User: The target is the human adapter protein SH3BGRL: VIRVYIASSSGSTAIKKKQQDVLGFLEANKIGFEEKDIAANEENRKWMRENVPENSRPATGYPLPPQIFNESQYRGDYDAFFEARENNAVYAFLGLTAPPGSKEAEVQAKQQA

The starting antibody Fv is: VH: EVQLVESGAEVKKPGSSVKVSCKASGGPFSNEAISWVRQAPGQGPEWMGSIMPILGVTKYAPKFQGRVTITADDFAGTVYMELSSLRSEDTAMYYCAKDSSIWAEFDYWGKGTTVTVSS VL: QSVLTQPPSVSAAPGQKVTISCSGSSSNIGDDYVSWYQQLPGTAPKLLIYDNNRRPSGIPDRFSGSKSGTSATLGITGLQTGDEANYYCGTWDRSLSAYEVFGGGTKLTVL

Structure prediction before any mutation:
Amino acid sequence: VIRVYIASSSGSTAIKKKQQDVLGFLEANKIGFEEKDIAANEENRKWMRENVPENSRPATGYPLPPQIFNESQYRGDYDAFFEARENNAVYAFLGLTAPPGSKEAEVQAKQQA
Amino acid sequence: EVQLVESGAEVKKPGSSVKVSCKASGGPFSNEAISWVRQAPGQGPEWMGSIMPILGVTKYAPKFQGRVTITADDFAGTVYMELSSLRSEDTAMYYCAKDSSIWAEFDYWGKGTTVTVSS
Amino acid sequence: QSVLTQPPSVSAAPGQKVTISCSGSSSNIGDDYVSWYQQLPGTAPKLLIYDNNRRPSGIPDRFSGSKSGTSATLGITGLQTGDEANYYCGTWDRSLSAYEVFGGGTKLTVL
Repeated sequence: VIRVYIASSSGSTAIKKKQQDVLGFLEANKIGFEEKDIAANEENRKWMRENVPENSRPATGYPLPPQIFNESQYRGDYDAFFEARENNAVYAFLGLTAPPGSKEAEVQAKQQA
Repeated sequence: EVQLVESGAEVKKPGSSVKVSCKASGGPFSNEAISWVRQAPGQGPEWMGSIMPILGVTKYAPKFQGRVTITADDFAGTVYMELSSLRSEDTAMYYCAKDSSIWAEFDYWGKGTTVTVSS
Repeated sequence: QSVLTQPPSVSAAPGQKVTISCSGSSSNIGDDYVSWYQQLPGTAPKLLIYDNNRRPSGIPDRFSGSKSGTSATLGITGLQTGDEANYYCGTWDRSLSAYEVFGGGTKLTVL
């Protein structure tokens, strides 16, 4: 299952928009997911900190939401999601199989090299 | 490098309030937590509370619930701590400290400011 | 019983090793990361150890941390007179609501 770590009470307009963009995409494409709120739940905050790979953490501070996992496997942050979407590679980014007949399935078939 | 600068020392009467500011030299806060920690003479540090503006989280130590308010002005890169109903026991050095992990990792501390409560 | 307990003082000669203990509970040290702070006379505390055993940039490797069960230990080898300071442990405590707690401190004297 896809797990998206988010801050429900974020005071940042940018963070809110990024979170909504990810969650809205998953909903629109009927991709099953769970929200993990790091603002209200310190255990979710601790888990996110421990499981975002060191090479994916910022030089200072904590990793900003949204952070995207498939089960416990780290997939990426908003920038990685955005890039995957621009390249019709979101299912691959999420570690999922693209639906047959979808644009992403067609792109993946053409890119097999 | 980041520097934290607290507002100047204060002398207050019992029953009054104090508001201390903490300004970061690096501009607006981003993905850090800012905490207020006080230290009475001859004693260890005592965490009062923290704010994580990006996450929209403010937390207070149980001892200070109802007396402390922590706010931030992200544009100014400034955090404020207001402590009300002051008592002589509130006489202490007050520090702001940056927590880069939001997990008790105070990797930078201001120099502190003294609040003295006397009649 | 829910507060971090440290010995009030420790002492050793220059060049020797010392350890400073921090005893807590399952609601703090047992489940959460421990940090250590050095406070030289007249200064603010300085982060010495984080995540139980990691050092920030600029902290020499003669400072070390470890954690076992509900206790944490700061080790200092090759003691120098400049190490004379108060040392505090810190962590989250979850027994009431999640909040930071510090130990009462240990004064290190280098004789």

How does it sit on the target?

Model: Every structure and outcome here is computed, not measured. Numbering runs sequentially along each chain; residues labelled heavy or light are the antibody's, and all others are the target's.

Heavy N31 hydrogen-bonds to the backbone of the loop carrying T60 and Y62. In CDR-H2, the backbone of heavy I54, L55 and G56 meets the S9 to G11 loop. CDR-H3 lies against a helix whose K46 pairs with light D32, and whose R49 pairs with heavy E105 and light D51.

User: The first trial combines heavy E32->Y and heavy A104->F. The glutamate grazes Y62, and the alanine has no steady contact. Would you expect these mutations to help engagement?

Model: No, predicted engagement seems about the same, so the starting design remains the parent. The tyrosine brushes T60 and Y62, and the phenylalanine brushes R49. Added packing elsewhere may offset the hydrogen bonds that heavy N31 loses.

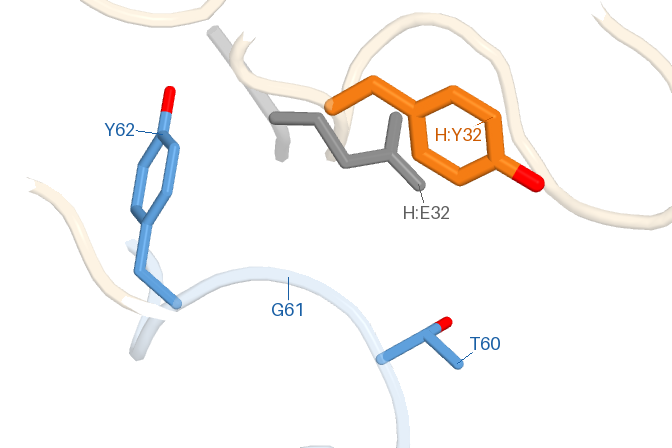
Heavy E32->Y beside T60, G61 and Y62, with the old side chain gray, the new one orange and target residues blue. Dashes in these pictures mark polar contacts in a single prediction; some don't hold up in repeat predictions, and the text doesn't count them.

User: Light D31 hydrogen-bonds to K46 through its backbone, and light D32 forms a salt bridge with it. Which way does affinity move with light D31->Q and light D32->K?

Model: Downward, in the prediction. No reliable pose emerges. Putting lysine opposite K46 plausibly turns attraction into repulsion, though the two mutations cannot be separated.

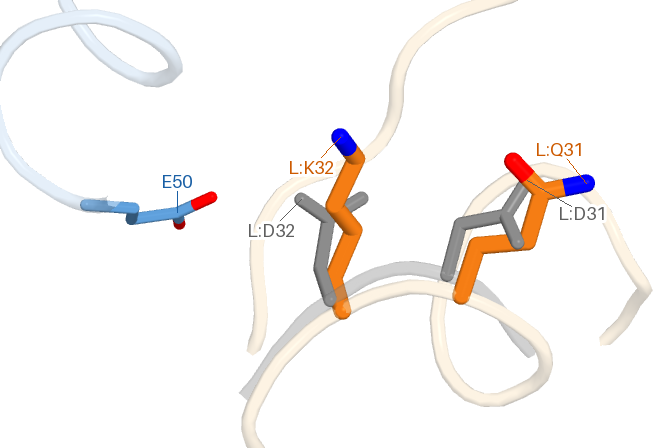
Light D31->Q and light D32->K near E50, with the old binder laid onto the new pose.

User: Heavy V57 rests against A39, while heavy A104 lacks a steady partner. Do heavy V57->W and heavy A104->W reduce the hold?

Model: Yes, the predicted hold is reduced, and the antibody's placement is uncertain. Two tryptophans may be too bulky, but either could be responsible.

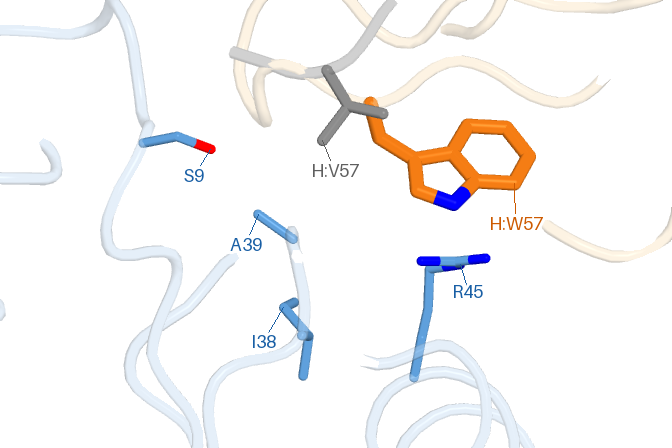
Heavy V57->W with S9, I38, A39 and R45.

User: Back at the glutamate grazing Y62 and the unengaged alanine, is binding preserved with heavy E32->Y and heavy A104->Y?

Model: It is predicted to be preserved and slightly improved, making this the parent. Heavy Y104 just reaches R45, heavy Y32 has no steady contact, and heavy N31 loses some loop contacts. Only the hydroxyl at heavy 104 distinguishes this from the phenylalanine variant, so it may contribute, although the contacts explain little.

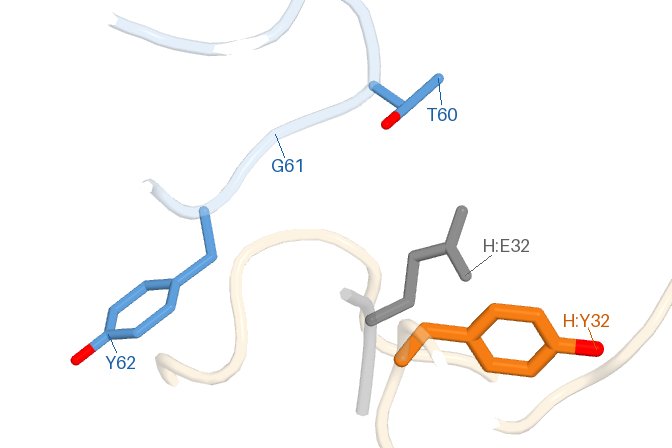
Heavy E32->Y with T60, G61 and Y62.

User: Heavy M52 and heavy Y104 both lightly touch R45. How do heavy M52->T and heavy Y104->A affect the bound state?

Model: The modelled bound state is destabilised, with no dependable pose to inspect. Shortening both side chains may leave R45 poorly enclosed.

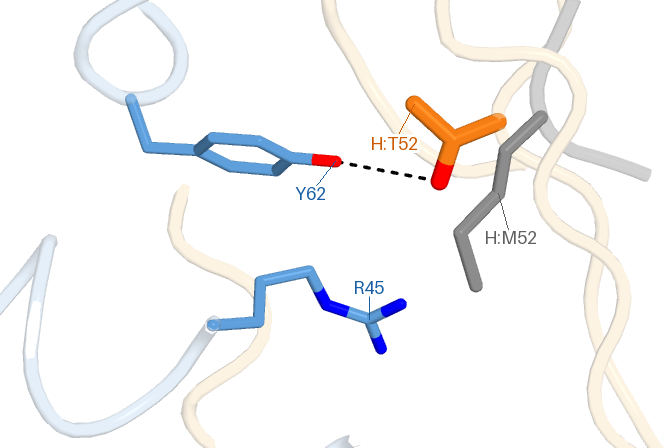
Heavy M52->T beside R45 and Y62.

User: Heavy P53 shares a backbone hydrogen bond with G11. Would you expect heavy P53->Y to help?

Model: No, it is expected to hinder engagement. That bond survives and some contacts appear elsewhere, but heavy V57 loses its packing against A39, as does heavy I102 against Y62. Proline's rigidity may help shape CDR-H2.

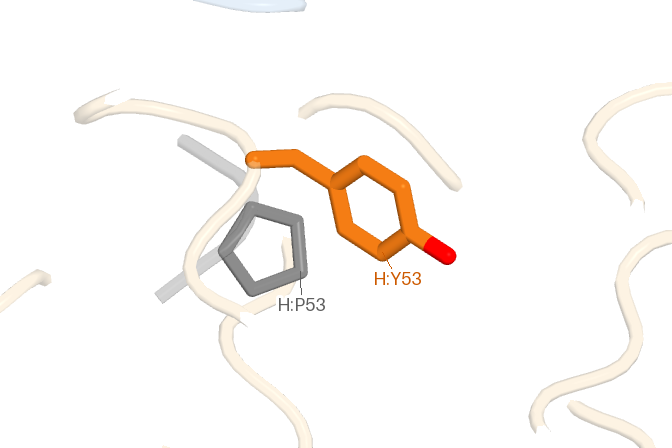
Heavy P53->Y, with no target residue close enough to draw.

User: Returning to the pair that brushes R45, which way does affinity move with heavy M52->V and heavy Y104->A?

Model: Predicted affinity falls sharply, and the pose is again unresolved. This differs from the threonine variant only at heavy 52, so valine appears the poorer substitute. Both branch close to the backbone and lack methionine's flexible reach, though losing the tyrosine may also cost both variants.

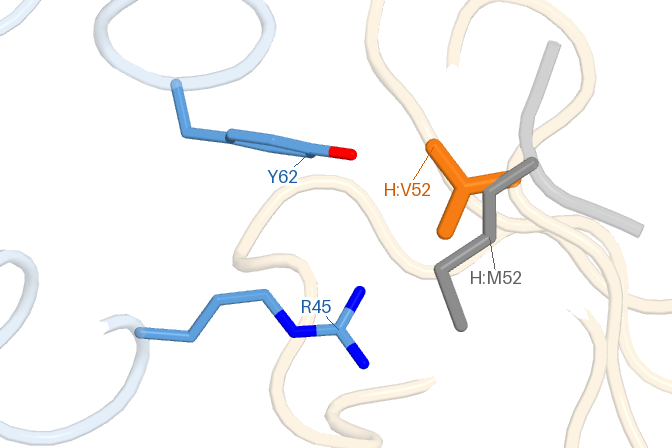
Heavy M52->V beside R45 and Y62.

User: Light D51 forms a salt bridge with R49. Does light D51->Y loosen the hold?

Model: Yes, the computed hold is weaker. The tyrosine hydrogen-bonds to R57, while R49 loses its bridges to both light D51 and heavy E105. A new bridge from light D32 apparently cannot make up for them.

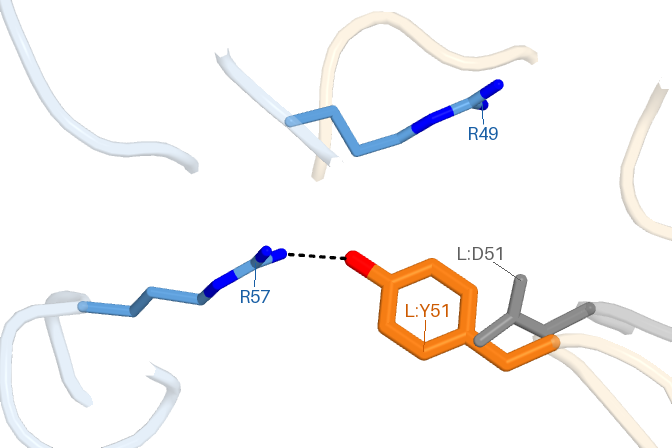
Light D51->Y with R49 and R57.

User: Heavy I102 lies against Y62. Is binding preserved with heavy I102->G?

Model: Preserved and greatly improved, according to the prediction, so this becomes the parent. The glycine backbone hydrogen-bonds to R45, and heavy N31 regains its bonds to the T60 and Y62 backbone and its packing against G61. Removing the branched side chain probably gives CDR-H3 the room and flexibility to settle.

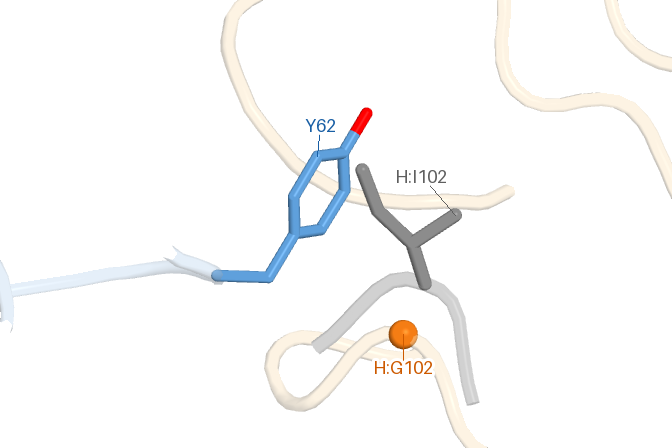
Heavy I102->G beside Y62.

User: Heavy N31 now bonds to that backbone and nestles against G61, Y62 and L64. What does heavy N31->Y do to the bound state?

Model: The modelled complex is strongly destabilised. Tyrosine keeps only the L64 packing, and backbone bonds from heavy L55 to S10 and heavy S100 to Y62 disappear too. Asparagine's small amide seems to match the exposed backbone in a way a large ring cannot.

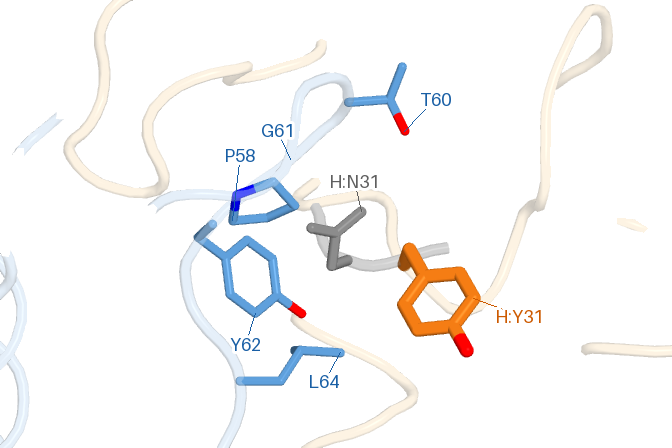
Heavy N31->Y with P58, T60, G61, Y62 and L64.

User: Heavy V57 sits against A39. Would you expect heavy V57->I to help engagement?

Model: Yes, it is predicted to help slightly, and it joins the parent. Isoleucine reaches I38 as well as A39, so its extra carbon probably covers this hydrophobic patch more fully.

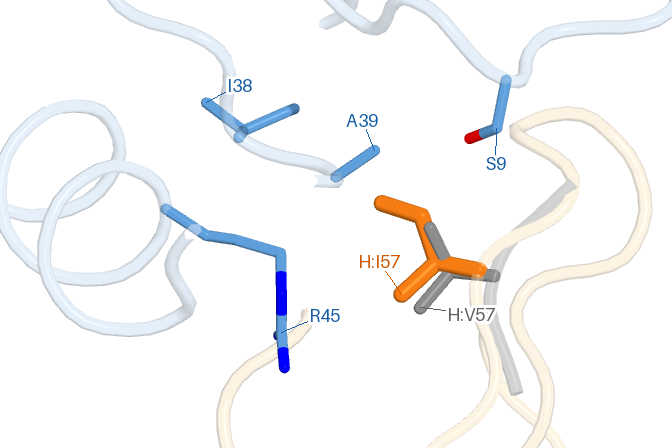
Heavy V57->I with S9, I38, A39 and R45.

User: With that isoleucine covering I38 and A39, where does affinity go with heavy I57->S?

Model: Downward, as computed. Serine retains A39 but loses I38, and heavy N31 and heavy M52 lose packing against Y62. A small polar group is probably a poorer partner for this nonpolar patch.

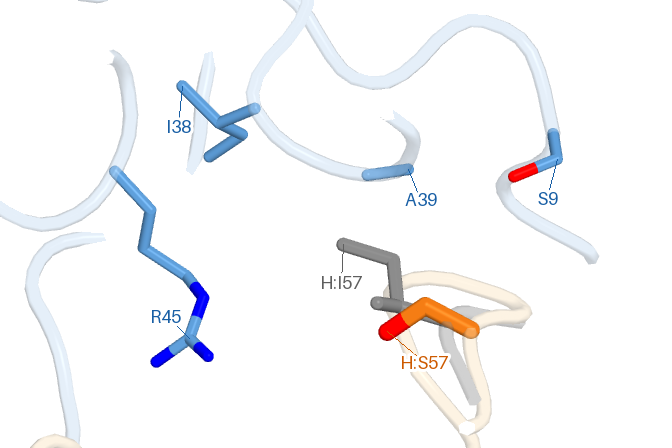
Heavy I57->S with S9, I38, A39 and R45.

User: Heavy S101 skims R49 and Y62, and light D32 bridges to K46. Do heavy S101->Q and light D32->Y reduce the hold?

Model: Yes, the predicted hold is much weaker. The glutamine hydrogen-bonds to the G61 backbone, while the tyrosine bonds to E43 and leans on K46. Losing the salt bridge and some heavy N31 bonds may outweigh these gains, but neither mutation can be blamed alone.

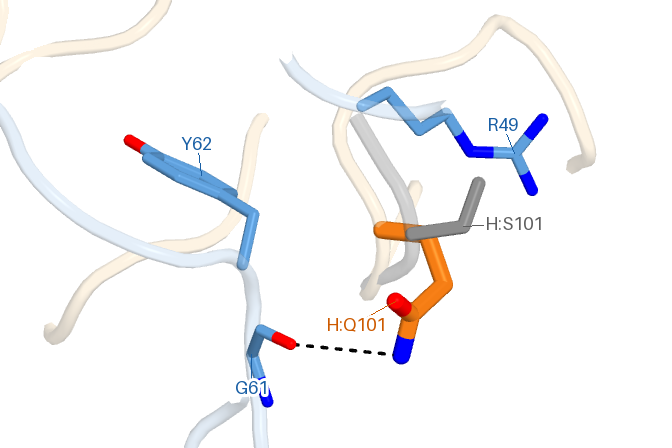
Heavy S101->Q with R49, G61 and Y62.

User: The backbone of heavy G56 bonds to S9, and heavy K59 just reaches E42. How would you characterise the impact of heavy G56->S with heavy K59->S?

Model: The predicted bound state is greatly destabilised. Heavy S59 hydrogen-bonds to E42 and R45, but heavy S56 merely grazes S9 and G11, and heavy N31 and heavy M52 lose contacts. The turn may need glycine's backbone freedom, although this trial does not isolate it.

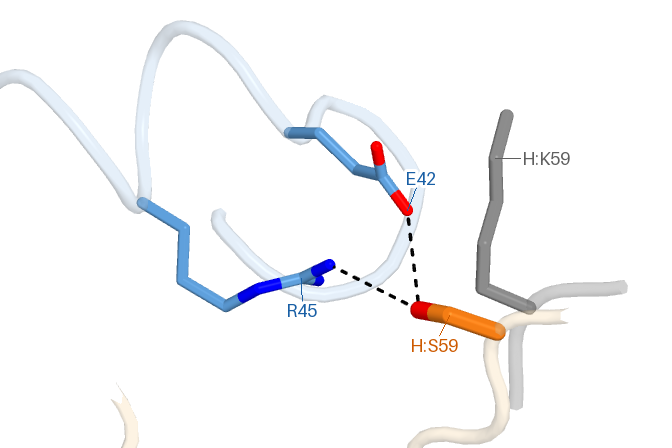
Heavy K59->S beside E42 and R45.

User: Which design ranks best overall?

Model: The one carrying heavy E32->Y, heavy V57->I, heavy I102->G and heavy A104->Y. It is predicted to bind far better than the start, with a confidently modelled interface.

Its sequence is: VH: EVQLVESGAEVKKPGSSVKVSCKASGGPFSNYAISWVRQAPGQGPEWMGSIMPILGITKYAPKFQGRVTITADDFAGTVYMELSSLRSEDTAMYYCAKDSSGWYEFDYWGKGTTVTVSS VL: QSVLTQPPSVSAAPGQKVTISCSGSSSNIGDDYVSWYQQLPGTAPKLLIYDNNRRPSGIPDRFSGSKSGTSATLGITGLQTGDEANYYCGTWDRSLSAYEVFGGGTKLTVL

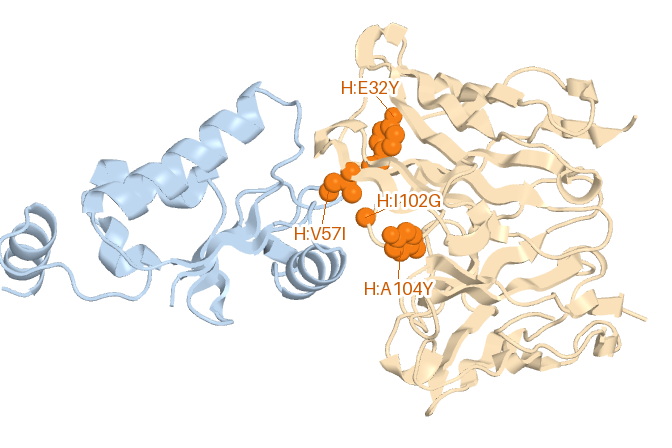
The whole final complex, with the target pale blue, the binder pale orange and side chains that differ from the start as orange spheres.

User: What does this target want from a binder?

Model: The predictions favor a close fit to the backbone of two target loops. Asparagine at heavy 31 serves T60 to Y62, while the main chain of heavy 54 to 56 serves S9 and S10, probably helped by heavy P53 and heavy G56. Nearby, they favor medium-sized hydrophobic residues: heavy M52 against R45 and Y62, heavy L55 against A7, Y62 and P65, and heavy I57 against I38 and A39.

Along the helix, they favor glycine at heavy 102, the largest single gain, with heavy W103 lying across E42, R45, K46 and R49 and heavy Y104 hydrogen-bonding to R45. Acidic side chains suit its positive charges: light D32 for K46, and light D51 and heavy E105 for R49.

They disfavor variants that give up those light-chain acids, put a bulky ring at heavy 31 or 53, or shrink heavy 57 to a polar residue. New hydrogen bonds are not enough when the existing backbone bonds and salt bridges are lost in exchange.